The target is an RlpA-like double-psi beta-barrel domain-containing protein from Daldinia.

Target sequence: MVSFTKTIAVLSFVVQYAVAFSGDLTYYTPGLGSCGETNSETDMIVALSPVQFTTDSQACGKKIQIHMGNATAIATIVDKCPGCSDNSIDVSPAVFKSLAPLTVGRAKIEWDYAT

Starting minibinder sequence: SLEEMERLQQRLQEMIQPKEERFKQQYQQRQQQGQQQGEPPPMSPEEREASRRLNQLDGMLNLVERAMEEYRRQHQ

Here is the predicted structure of the unmutated complex.
Amino acid sequence: MVSFTKTIAVLSFVVQYAVAFSGDLTYYTPGLGSCGETNSETDMIVALSPVQFTTDSQACGKKIQIHMGNATAIATIVDKCPGCSDNSIDVSPAVFKSLAPLTVGRAKIEWDYAT
Amino acid sequence: SLEEMERLQQRLQEMIQPKEERFKQQYQQRQQQGQQQGEPPPMSPEEREASRRLNQLDGMLNLVERAMEEYRRQHQ
């Protein structure tokens, strides 16, 4: 007897609408970037892959939220990362330090556009 | 003048195009290597420096294009 059909309805729910991007987090030394802004290591900023810029040609100036475990950070898109994988991001040292020690160098994170 | 800005735009595009093409080819090679061995390897120090130089040129081009758009807006 299938008396628990309400559980099946939950299985049809796909999280794809709310799924964050998953990728690597690295950091770089900012300067004059692709969005035409000059930034420093202390600004909360991020560079996205070329694929992300192709997907959203208005990416410059938008904010993203980055998750690493329980740690979070918000960063402004100011640059392109020509060598990044599709969902990997390259941030200022200030953003990286808010999530992990710089000696970690590269970490797995999730991110999405902030509201 | 608009003519000078257009000349600068052209020069920047000529400098940018071959560098972008090289990165595109390198990215494709890393993706093929990564799919055979899992996640693609991180950028080398040489690739990071080249990326930084390309971004500076892109930024200059962005600034020139914004200046040209402002000029056209003021003279319509």

All structures and effects described here came from computation, and none was measured by experiment.

The first mutant carried D58H and M60H in the binder's second helix. D58 had rested against target S34 and formed a salt bridge with target K80, while M60 only grazed target L32. Under these replacements, predicted binding was much worse, and the starting design remained the incumbent. No reliable bound arrangement emerged. Losing the negative charge beside a lysine was a plausible cause, although M60H may have contributed.

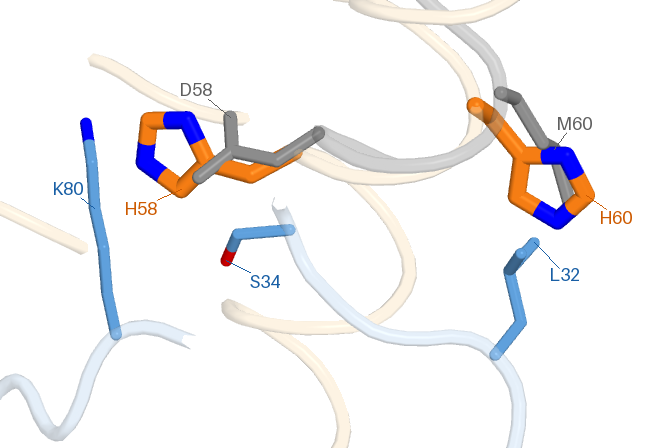
D58H and M60H near target L32, S34 and K80, with old side chains in gray, new ones in orange and target residues in blue. Each close-up shows one of several predicted models, with close polar atoms joined by dashes; some don't hold up in repeat predictions, and the text doesn't count them.

N55M was paired with D58T. Binder N55 had hydrogen-bonded to target D79 and the backbone of K80, close to where D58 made its salt bridge. For this variant, the modelled interface bound worse. Methionine lay along target D79 through P82, threonine still touched S34, and binder M60 settled against target L32. The added packing apparently could not repay the lost polar bonds.

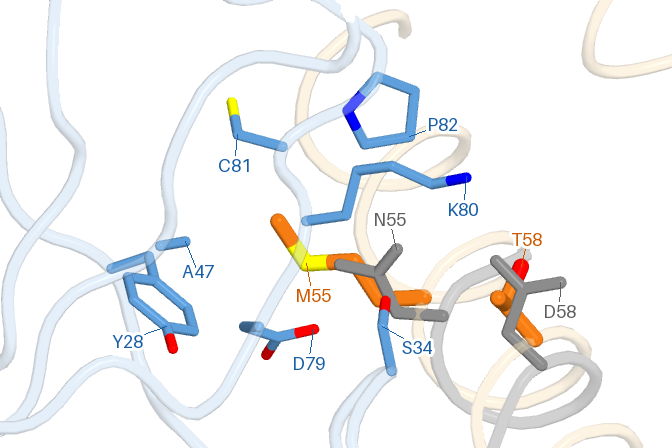
N55M and D58T with target Y28, S34, A47 and D79 through P82.

The next mutant combined F23L with D58H. F23, in the first helix, had covered target P82 and G83, and D58 had engaged target S34 and K80. In silico, the pair was expected to lower affinity sharply. The binder could not be placed with confidence. This second loss with H58 cast suspicion on the histidine, though the smaller side chain at 23 was not cleared.

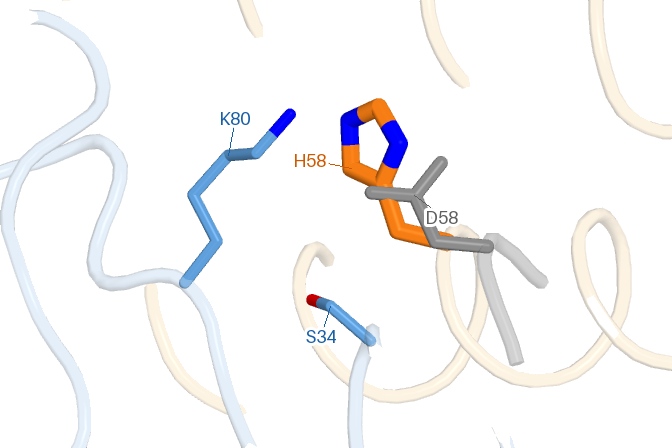
D58H beside target S34 and K80.

R30D and R52E reversed a charge in each helix. R30 had hydrogen-bonded to the backbone of target G83, whereas R52 merely brushed target T29. Under the two reversals, computed binding was far poorer. No convincing complex formed. Aspartate is short and cannot donate a hydrogen bond to a backbone carbonyl, and the added negative charge may also have suited a surface bearing several aspartates badly.

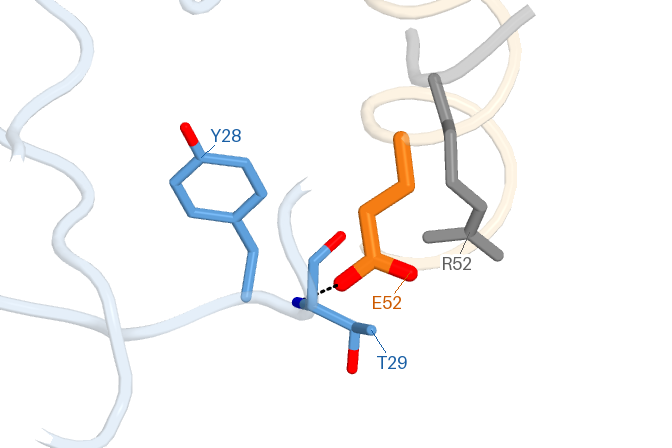
R52E near target Y28 and T29.

Q56Y and N62V both lay in the second helix. Q56 had scarcely reached target L32, and N62 had sat against target C35 and G36. For this mutant, the interface was predicted to bind better, and it became the incumbent. Tyrosine packed against the leucine, valine stayed on G36, and binder R66 gained a hydrogen bond to the backbone of target C35. Better nonpolar cover of this target loop probably helped, but the credit could not be divided.

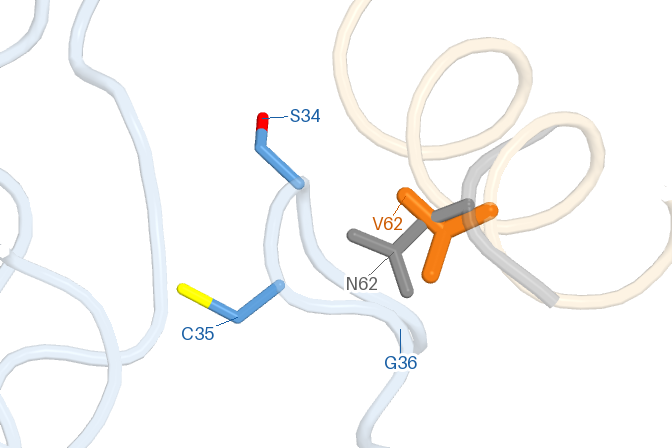
N62V against target S34, C35 and G36.

F23V was then combined with D58N. In the incumbent, F23 lay over target P82 and G83, and D58 both hydrogen-bonded to target S34 and paired with K80. The calculations indicated that affinity should fall steeply. Valine touched only P82, and asparagine stayed against S34 without either polar bond. A salt bridge from binder E20 to target K80 also disappeared. Since asparagine resembles aspartate in shape, the missing charge was a likely factor.

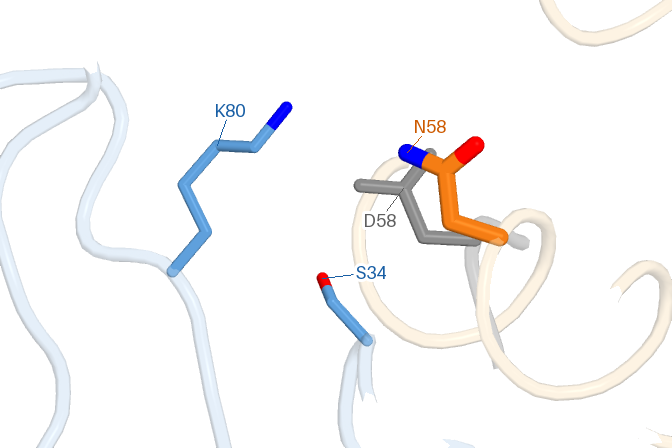
D58N beside target S34 and K80.

Y27Q and R48H altered both helices. Binder Y27 had lain on target C84 and S85 and hydrogen-bonded to D86, while R48 had bonded to target T26 and formed a salt bridge with D90. With these replacements, predicted binding was worse. Glutamine kept only the S85 contact, and histidine hardly reached the target. Binder P42 and R52 found new packing on target R106 and T29, respectively, but this seemed a poor exchange for a broad ring and a long cation.

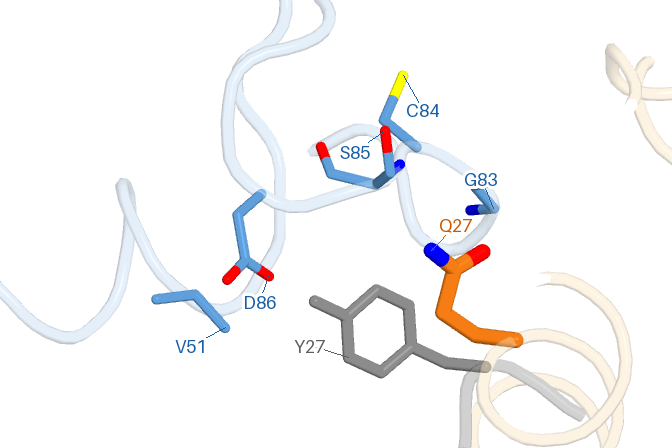
Binder Y27Q with target V51 and G83 through D86.

Another mutant carried M43F, in the loop between the helices, and L54R, in the second helix. M43 had touched target G83, and L54 had touched target P82. For this variant, the computed interface bound much worse. It had no dependable docked position. A rigid ring may have fitted less readily than flexible methionine, or arginine may have been a poor neighbour for the nonpolar proline.

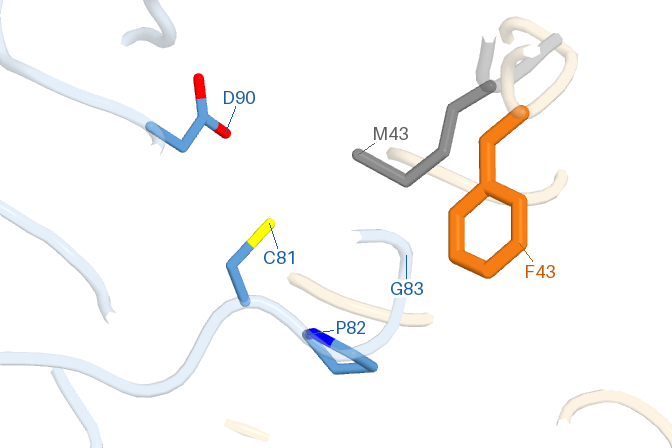
M43F near target C81, P82, G83 and D90.

P40E in the loop accompanied S51I in the second helix. P40 had made only glancing contact with target S85 and R106, and S51 had rested on target P82. In silico, the pair was expected to raise affinity, and both were carried forward. Glutamate formed a salt bridge with target R106 and hydrogen bonds with S85 and S88, despite approaching the like charge of D24. Isoleucine lay on target P82, while binder L54 withdrew from that proline and F23 from target G83. Both the new polar network and the more hydrophobic cover could have contributed.

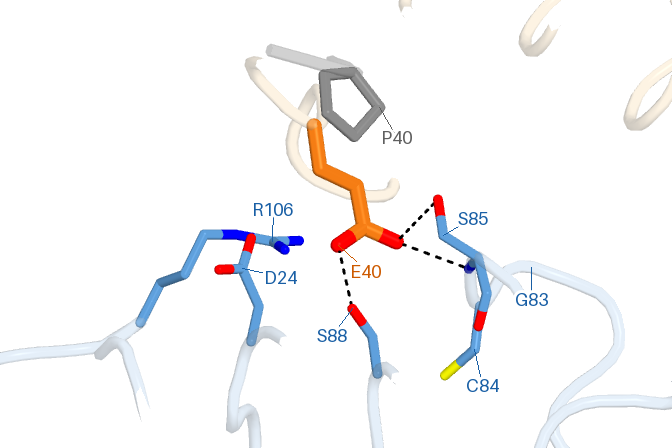
P40E among target D24, G83, C84, S85, S88 and R106.

I51M and N55H fell a helical turn apart. I51 had covered target P82, and N55 had hydrogen-bonded to target S34, D79 and the K80 backbone. Under these replacements, modelled binding was far worse. The binder shifted, with methionine moving onto target C81 and G83, and histidine meeting target Y28, C81 and D90. Binder F23 left target P82, and the bonds from E20 to target K80 and from Y27 to target D86 broke. Asparagine's compact amide had probably helped hold the binder in register.

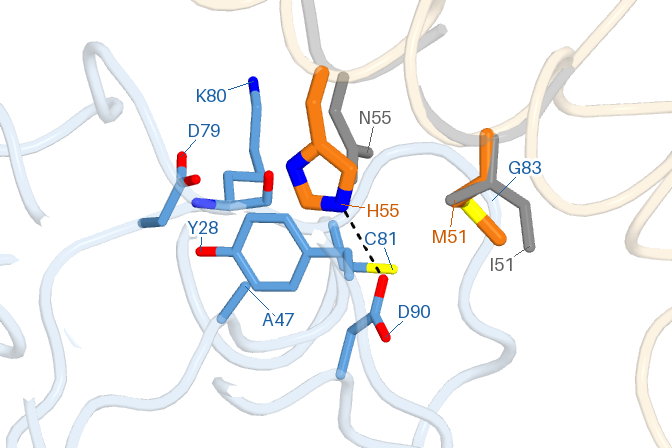
N55H and I51M near target Y28, A47, D79, K80, C81, G83 and D90, with the old binder laid onto the new pose.

F23T was tried with D58G. The phenylalanine had been touching target P82, and the aspartate target S34 and K80. For this mutant, the interface was predicted to bind much worse. No trustworthy pose was found. Glycine offered no side chain for polar bonds and tends to loosen a helix, while threonine presumably made a less hydrophobic partner for proline.

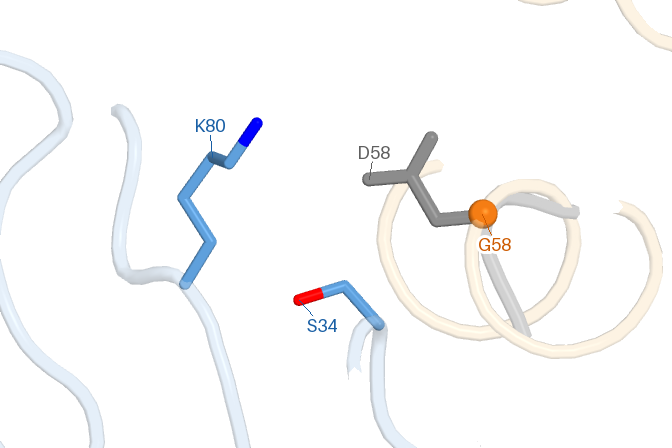
D58G near target S34 and K80.

F23S and D58N changed the same contacts, with target P82 and with target S34 and K80, respectively. By computation, affinity was expected to drop greatly. The binder again lacked a well-defined position. N58 had still allowed a bound model alongside V23, so polar serine may have added to the damage, although the incumbent had changed in between.

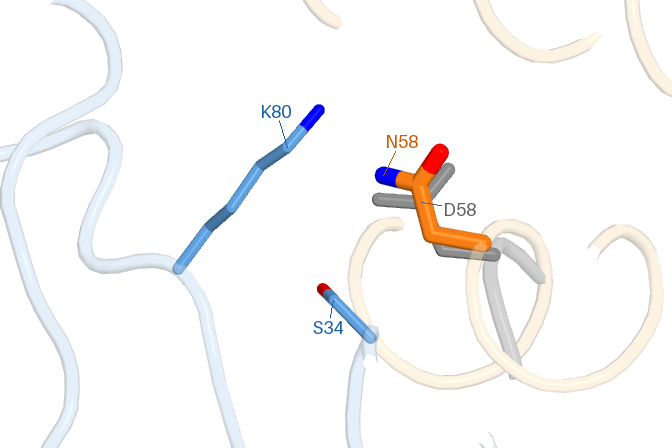
D58N with target S34 and K80.

The following mutant bore E40K and I51N. E40 had bonded to target S85, S88 and R106, and I51 had lain on target P82. Under this pair, predicted binding was much weaker. Lysine kept only a touch on S85, while asparagine stayed on P82 and hydrogen-bonded to the G83 backbone. That bond apparently could not offset a positive charge near R106, the loss of hydrophobic cover, or both.

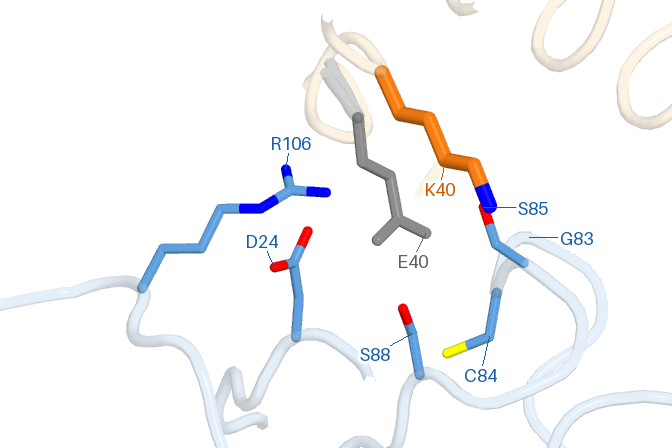
E40K among target D24, G83, C84, S85, S88 and R106.

D58S and G59L were neighbours in the second helix. D58 had bonded to target S34 and K80, and G59 had skimmed target L32, G33, S34 and G36. For this variant, the modelled interface bound far worse. No credible arrangement was obtained. Serine removed the charge, and leucine may have crowded a spot where glycine let the helix approach the target loop closely.

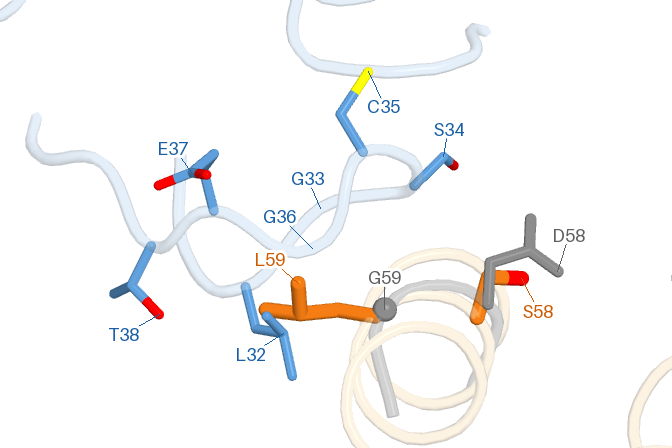
G59L and D58S beside target L32 through T38, with the variant laid onto the earlier design's pose.

E40Q and M43T both changed the binder's loop. E40 had engaged target S85, S88 and R106, and M43 had rested on target C81 and G83. In silico, these replacements were expected to reduce affinity severely. Glutamine only grazed R106, and threonine made no lasting contact. The loop seemed to have lost its hold through the missing charge, the shorter reach, or the two together.

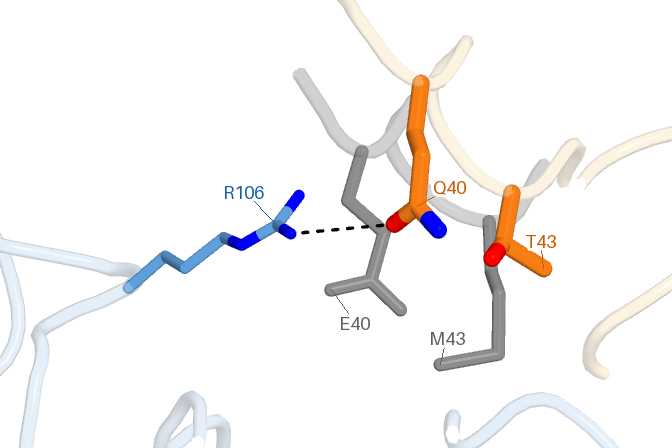
E40Q and M43T with target R106, the old binder laid onto the new pose.

Q31I was combined with E40P, which restored the original proline. Q31, in the first helix, had lightly touched target S85, and E40 had bonded to target S85, S88 and R106. With this pair, computed binding was much worse. Isoleucine found no stable partner, and proline scarcely met the target. Binder Y27 gained packing on target G83 but lost its bond to D86. Every mutant that gave up E40 had now lost, suggesting that the glutamate mattered.

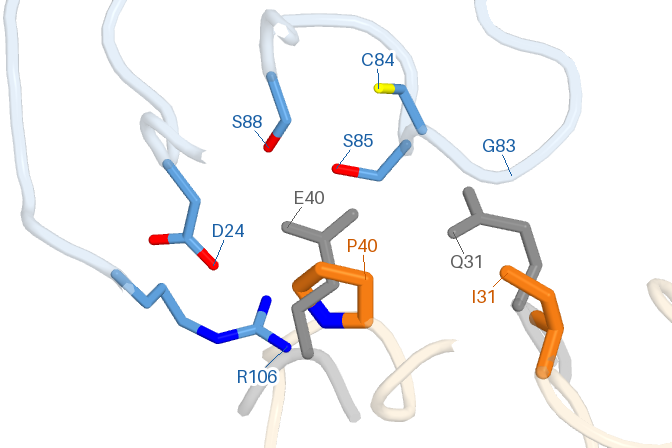
E40P and Q31I with target D24, G83, C84, S85, S88 and R106.

Q31R came with Y56F. Q31 had been at the margin of target S85, and Y56 had packed against target L32. For this mutant, the interface was predicted to bind worse. Yet arginine gained a salt bridge to target D86, and phenylalanine remained on L32. The contacts did not explain the decline.

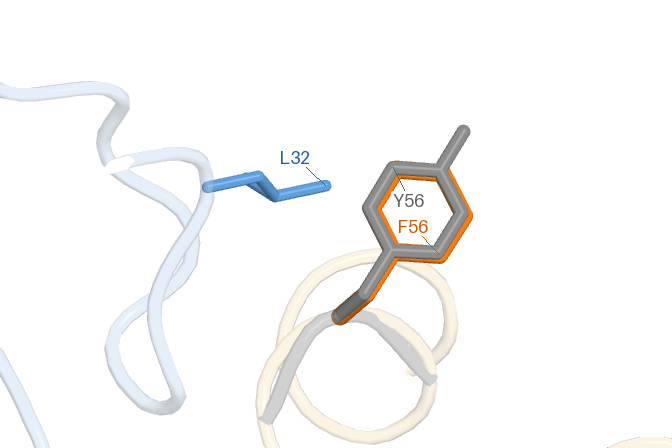
Y56F against target L32.

F23V was paired with D58E. F23 had lain on target P82, and D58 had hydrogen-bonded to target S34 and formed a salt bridge with K80. The calculations indicated that affinity should rise, and this mutant became the incumbent. Valine kept the P82 contact, glutamate kept the S34 hydrogen bond, and binder Y27 spread onto target G83 and C84. However, neither E58 nor E20 bridged to target K80, Y27 lost its bond to target D86, and E40 lost its bond to the target S85 backbone. The K80 salt bridge thus appeared dispensable. The contrast with the earlier F23V and D58N mutant, though made on a different background, suggested instead that a carboxylate bonded to S34 was what counted.

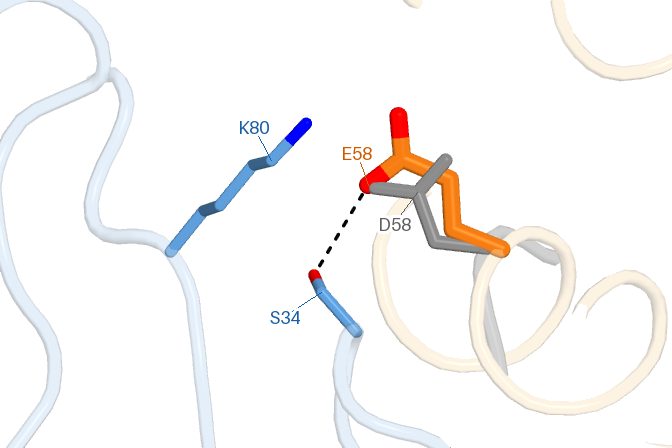
D58E beside target S34 and K80.

This was the best design overall, carrying F23V, P40E, S51I, Q56Y, D58E and N62V. Its interface was modelled with confidence, and it was predicted to bind far better than the starting design.

Final sequence: SLEEMERLQQRLQEMIQPKEERVKQQYQQRQQQGQQQGEEPPMSPEEREAIRRLNYLEGMLVLVERAMEEYRRQHQ

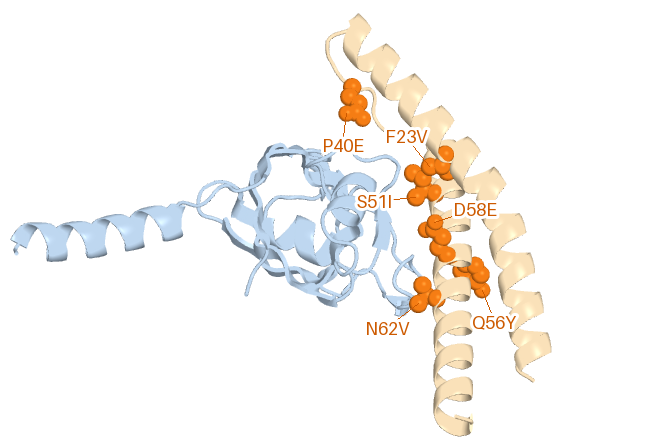
The final complex, with the target in pale blue, the binder in pale orange and the side chains that differ from the start as orange spheres.

Against this target, the predictions favored nonpolar cover on two loops. Binder V23, Y27, M43 and I51 covered the target stretch from P82 to S85, while Y56, V62 and L63 met target L32 and G36. Polar anchors accompanied this packing: an amide at binder position 55 for target S34, D79 and the K80 backbone, a carboxylate at 58 for target S34, and arginines at 30, 48 and 66 for the target's G83 backbone, D90 and E37, respectively. Glutamate was also favored at 40, near target R106, although it was not among the final model's firm contacts.

The predictions disfavored neutral residues at 58, loss of the acid at 40, larger residues at 55 and polar ones at 23 or 51. They also argued against bulk at 59, replacing M43, shortening the side chains at 27 and 48, charge at 54, and acids at 30 and 52. Because every mutant carried two replacements, these preferences remained inferences, firmest where different pairings pointed the same way.